# Mutations in a nanobody modelled against a STAS domain-containing protein

The target was a STAS domain-containing protein from Paraconexibacter antarcticus: MRPGEFRTDLEKFDARTHVLRCFGELDITSMLMCRQAVMQVTAPCLVLDLRELSFLDSSGIAVLLIAQRRHRGGRLATCVSPGGRVARILALAGLEPALGVSPSIAGALAALSPADGTPHPADLDLPPA

The starting nanobody, numbered sequentially along its chain, was: QVQLQESGGGLVQAGGSLRLSCAASGSISSIDIMGWYRQAPGKEREFVAGILSDGFPFYADSVKGRFTISRDNAKNTVYLQMNSLKPEDTAVYYCAVLVLRRVGGRDPPGLDYLYWGQGTQVTVSS

All structures were computed models of the two proteins together, and all binding outcomes were predicted from them rather than measured.

## Leucine in place of Arg101, alanine in place of Arg102

This CDR3 mutant was expected to be a far weaker binder than the starting design, which remained the incumbent. The backbone of Arg101 had hydrogen-bonded to target Arg85, while Arg102 had formed salt bridges with target Glu25 and Asp27 and rested against Phe55. The mutant could not be placed reliably. Alanine cannot pair with acidic residues, a plausible cause, although neither mutation was tested alone.

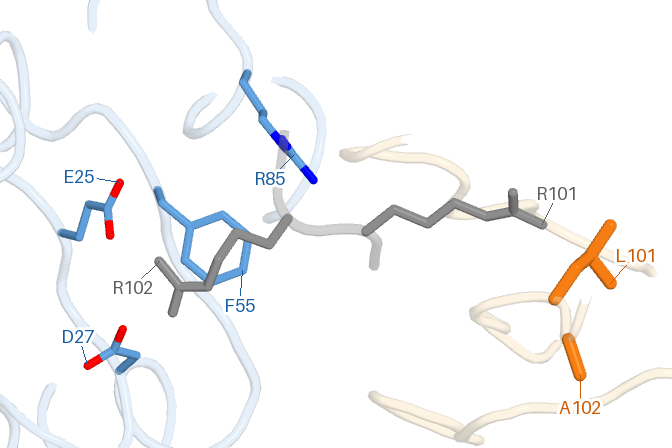
Leucine in place of Arg101 and alanine in place of Arg102 are overlaid on the earlier pose, with old side chains gray, new ones orange, and target Glu25, Asp27, Phe55 and Arg85 blue. The close-ups each come from a single predicted structure, whose polar contacts are dashed; the discussion ignores those that don't recur across predictions.

## Tyrosine in place of Ile33, valine in place of Phe56

Together these mutations were expected to hurt greatly and were discarded. Ile33 in CDR1 had only grazed target Ile61 and Ala93, whereas Phe56 in CDR2 had lain against target Ala62, Leu65, Arg69 and Pro127. No dependable binding geometry emerged. Valine may have been too short to cover that surface, or tyrosine too bulky for its position.

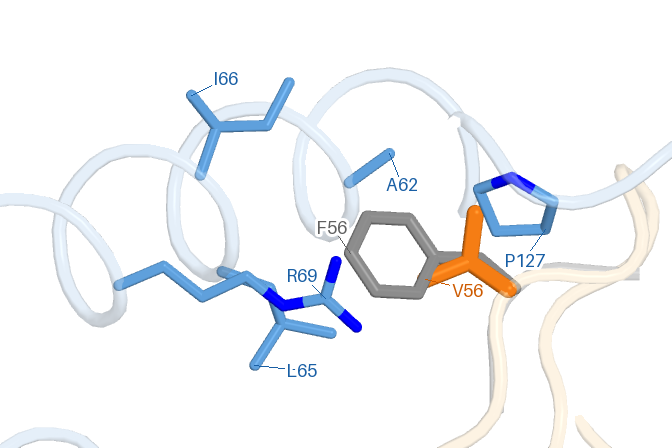
Valine in place of Phe56 is overlaid on the earlier pose near target Ala62, Leu65, Arg69 and Pro127.

## Tryptophan in place of Leu98, methionine in place of Leu114

The mutant came out far behind in the prediction, leaving the incumbent unchanged. Both CDR3 leucines had made hydrophobic contact with target Leu92, and without them the binder's placement was uncertain. Since both replacements were also hydrophobic, shape probably mattered here.

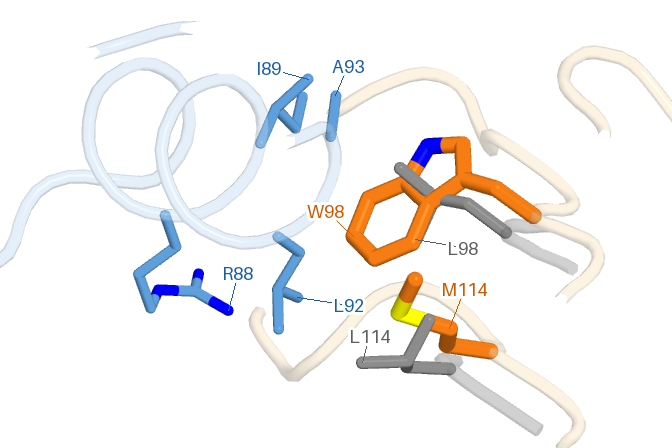
Tryptophan in place of Leu98 and methionine in place of Leu114 appear with target Ile89, Leu92 and Ala93.

## Glutamate in place of Leu111

Glutamate at this CDR3 position was expected to help, and the mutant became the incumbent. The leucine had made no consistent contact, while glutamate brushed target Arg85 and Arg88. Such light contact explained little, but a negative charge near these arginines plausibly supplied electrostatic attraction.

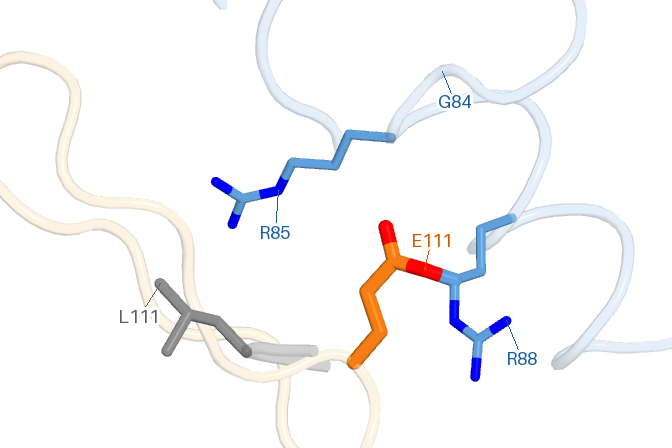
Glutamate in place of Leu111 is shown beside target Arg85 and Arg88.

## Threonine in place of Asp32, arginine in place of Leu98, isoleucine in place of Arg102, aspartate in place of Glu111

This combination was expected to bind far more weakly and was dropped. In the incumbent, Asp32 of CDR1 hydrogen-bonded to target Ser58, Leu98 met target Leu92, Arg102 paired with target Glu25 and Asp27, and Glu111 skimmed the target's arginines. The mutant had no trustworthy pose. Putting a charge against Leu92 and removing one from the acidic patch were both likely liabilities, though their effects could not be separated.

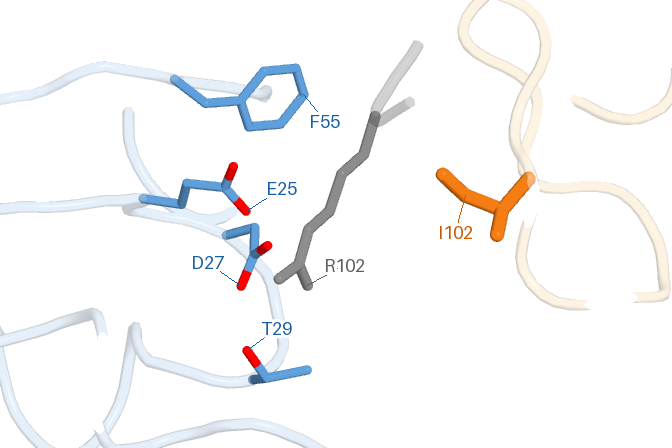
Isoleucine in place of Arg102 is overlaid on the earlier pose near target Glu25, Asp27 and Phe55.

## Arginine in place of Ser53, glycine in place of Asp54

These CDR2 mutations came out ahead in the prediction and were carried forward. Ser53 had hydrogen-bonded to target Ser58; arginine instead leaned on Ala129 at the target's C-terminus. Asp54 had only skirted target Ala62, Pro127 and Pro128, whereas glycine made a backbone-to-backbone hydrogen bond with Pro128. The pair may have fitted the target's tail better, despite binder Asp32 now lying near the like charge of target Asp57.

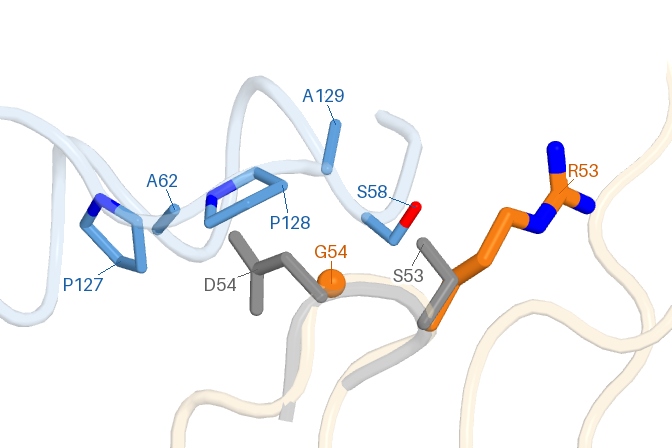
Arginine in place of Ser53 and glycine in place of Asp54 appear with target Ser58, Pro128 and Ala129.

## Asparagine in place of Gly54

Asparagine here was expected to make little difference, so glycine stayed. The backbone hydrogen bond to target Pro128 gave way to contact with Pro127, suggesting that this bond was replaceable.

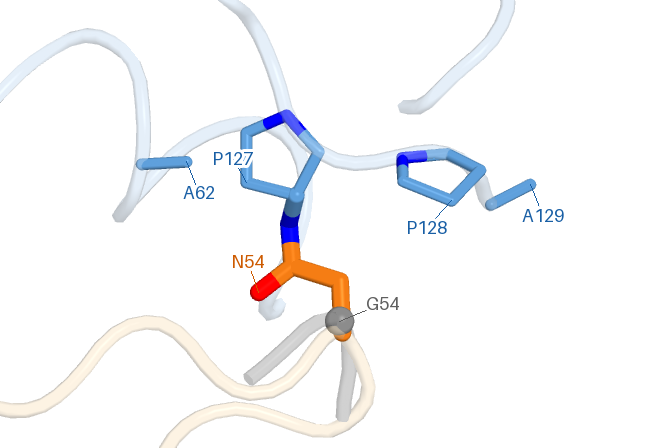
Asparagine in place of Gly54 is shown with target Pro127 and Pro128.

## Tryptophan in place of Arg53, phenylalanine in place of Gly54, glutamine in place of Phe58, histidine in place of Arg102

The set was expected to hurt severely and was not kept. The binder shifted, with its new aromatic residues meeting target Ser58 and the tail. Phe58 of CDR2 had touched target Leu65 and Leu95; glutamine reached Gly94 and Leu95 instead. Histidine lost the salt bridges of Arg102 and found no stable partner. Binder Ile33 gained target Ala93, but binder Leu52, Phe56 and Leu98 each lost contact area, so the additions apparently could not offset the losses.

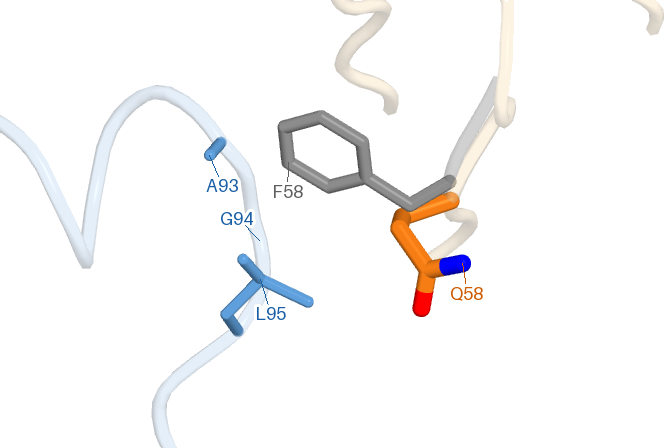
Glutamine in place of Phe58 appears near target Gly94 and Leu95, with the old binder overlaid on the new pose.

## Serine in place of Arg53, asparagine in place of Gly54, isoleucine in place of Phe56, tyrosine in place of Phe58

This CDR2 mutant came out about level in the prediction, and the incumbent stood. Serine regained its hydrogen bond to target Ser58, although binder Asp32 lost one there, and asparagine met target Pro127. Isoleucine kept target Ala62 and added Leu124, giving up Leu65, Ile66, Arg69 and Pro127. Tyrosine preserved the contacts of Phe58 and hydrogen-bonded to the backbone of target Ala93. Gains and losses may have cancelled.

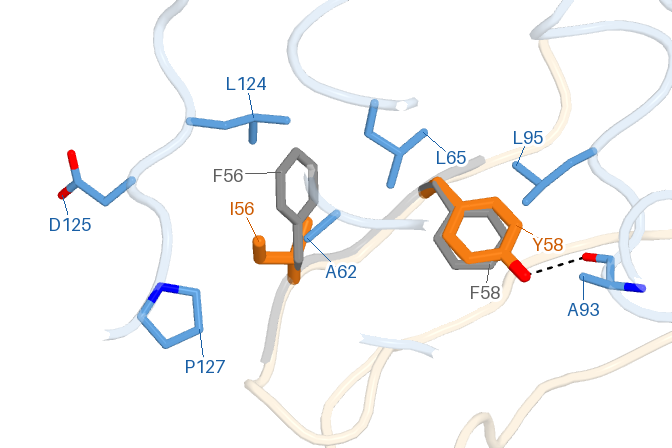
Isoleucine in place of Phe56 and tyrosine in place of Phe58 appear with target Ala62, Leu65, Ala93, Leu95 and Leu124.

## Isoleucine in place of Phe58

With isoleucine here, the nanobody was expected to be a weaker binder, and phenylalanine was retained. The shorter, branched side chain still touched target Leu95 but no longer Leu65. Spanning both leucines seemed to require the reach of a ring.

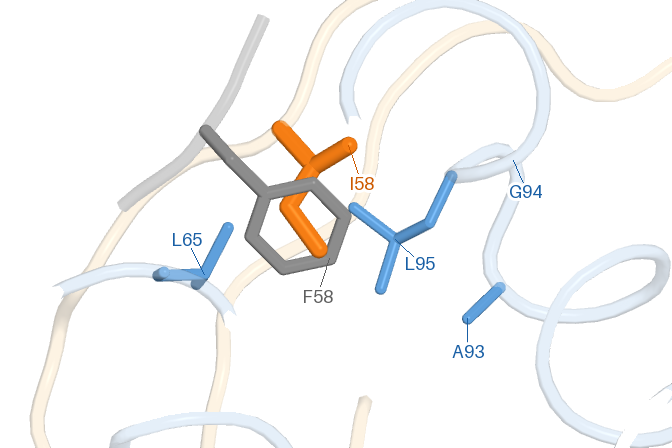
Isoleucine in place of Phe58 is shown with target Leu65 and Leu95.

## Glutamine in place of Leu52, tyrosine in place of Arg101

The pair came out far behind in the prediction and was set aside. Leu52 in CDR2 had nestled against Ile61 and Ala62 on a target helix, whereas polar glutamine turned to Ser58 and Pro127. Tyrosine kept the backbone hydrogen bond to target Arg85, which binder Val103 now also touched, while binder Asp32 lost its bond to the backbone of target Ser58. The lost hydrophobic contact was the likelier cause, though it was not isolated.

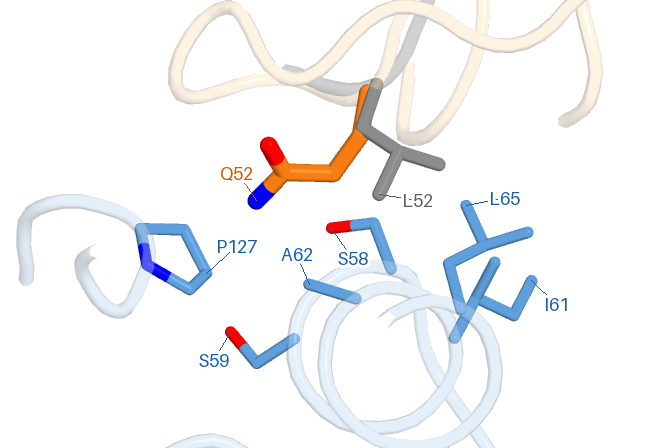
Glutamine in place of Leu52 appears with target Ser58, Ile61, Ala62 and Pro127.

## Phenylalanine in place of Leu52

Phenylalanine alone was expected to hurt greatly, so leucine remained. The ring kept target Ile61 and Ala62 and added Ser58 and Leu65, but binder Phe56 lost target Ala62 and Arg69. The extra bulk probably crowded its neighbour away from the helix.

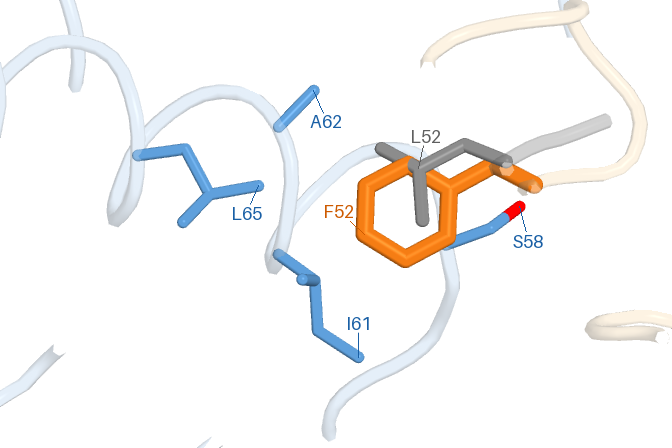
Phenylalanine in place of Leu52 is shown with target Ser58, Ile61, Ala62 and Leu65.

## Threonine in place of Ile28, tyrosine in place of Phe58, alanine in place of Gly110, proline in place of Asp112

This mutant was expected to be a stronger binder and became the incumbent. Position 28 in CDR1 stayed clear of the target. Tyrosine kept target Leu65 and Leu95 while hydrogen-bonding to the Ala93 backbone. In CDR3, Gly110 had lacked a partner and Asp112 had by then merely grazed target Leu92. Now the Ala110 backbone bonded to target Arg85, and Pro112 lay against target Arg85, Arg88 and Ile89, its backbone bonding to Arg88.

Nearby, binder Pro108 gained target Phe55, the Pro109 backbone bonded to target Arg85, and Glu111 formed a salt bridge with target Arg88. Alanine and proline may have stiffened the loop into a complementary shape, but no mutation could be credited individually.

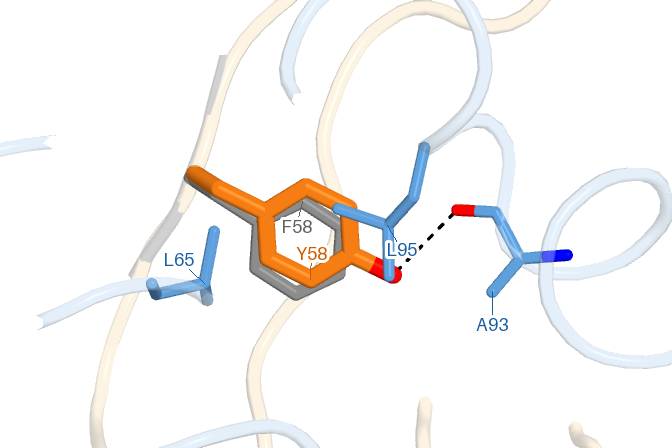
Tyrosine in place of Phe58 appears with target Leu65, Ala93 and Leu95.

## Valine in place of Ile33, tryptophan in place of Leu52, glycine in place of Pro57, isoleucine in place of Leu100

These mutations came out far behind in the prediction and were rejected. Positions 33 and 57 made marginal contact at most, before or after, and isoleucine added target Phe55 to the Asp57 and Ile89 contacts of Leu100. Tryptophan hydrogen-bonded to the target's Ser58 backbone and extended to Leu126 and Pro127. However, binder Phe47, Phe56 and Pro108 lost target Ala93, Ala62 and Phe55, respectively, which was consistent with crowding at position 52.

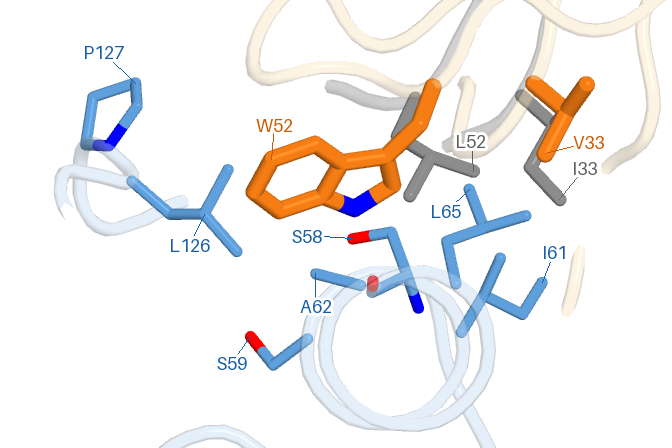
Tryptophan in place of Leu52 and valine in place of Ile33 appear with target Ser58, Ile61, Ala62 and Pro127.

## Phenylalanine in place of Leu52, alongside Tyr58

In this background, phenylalanine was expected to give a far weaker binder, and the incumbent was kept. The ring added target Leu65 to leucine's contacts with Ser58, Ile61 and Ala62. No contact loss explained the result, although a poor steric fit remained plausible.

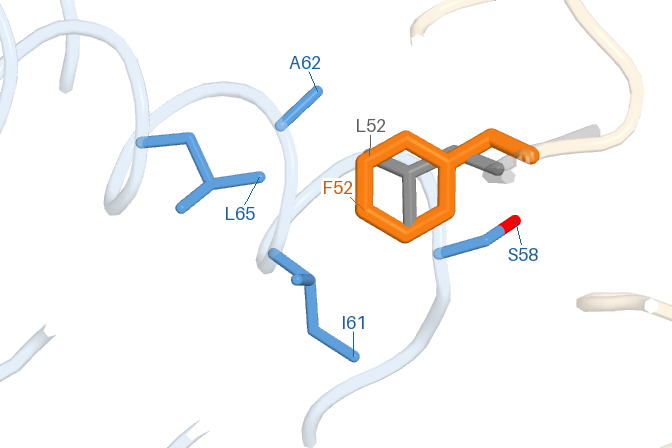
Phenylalanine in place of Leu52 is drawn beside target Ser58, Ile61, Ala62 and Leu65.

## The resulting design and the target's preferences

The best design carried Thr28, Arg53, Gly54, Tyr58, Ala110, Glu111 and Pro112. It had a confidently modelled interface and was expected to be a far stronger binder than the starting nanobody.

Its sequence was: QVQLQESGGGLVQAGGSLRLSCAASGSTSSIDIMGWYRQAPGKEREFVAGILRGGFPYYADSVKGRFTISRDNAKNTVYLQMNSLKPEDTAVYYCAVLVLRRVGGRDPPAEPYLYWGQGTQVTVSS

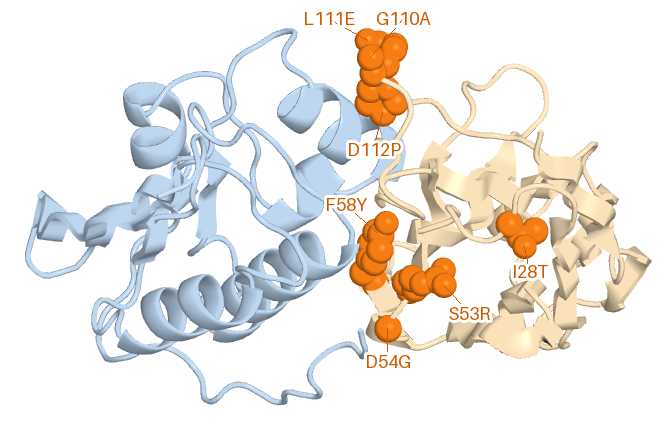
The whole final complex shows the target in pale blue, the binder in pale orange and side chains that differ from the start as orange spheres.

Against the target helix bearing Ile61, Ala62 and Leu65, the predictions favored leucine at binder position 52 and an aromatic ring at 58, with Phe56 alongside. Binder Leu98, Leu100 and Leu114 covered the hydrophobic surface of target Ile89, Leu92 and Ala93, supported by framework Tyr37 and Phe47. Among polar contacts, the favored design kept Asp32 bonded to target Ser58 and Arg102 paired with target Glu25 and Asp27. It met target Arg85 and Arg88 with an acidic residue at 111 and backbone hydrogen bonds from the surrounding loop.

The predictions most clearly disfavored a bulky ring at binder position 52 and isoleucine at 58. Glutamine at either position, and any tested replacement of Leu98 or Arg102, also fared poorly, although only in combination with other mutations.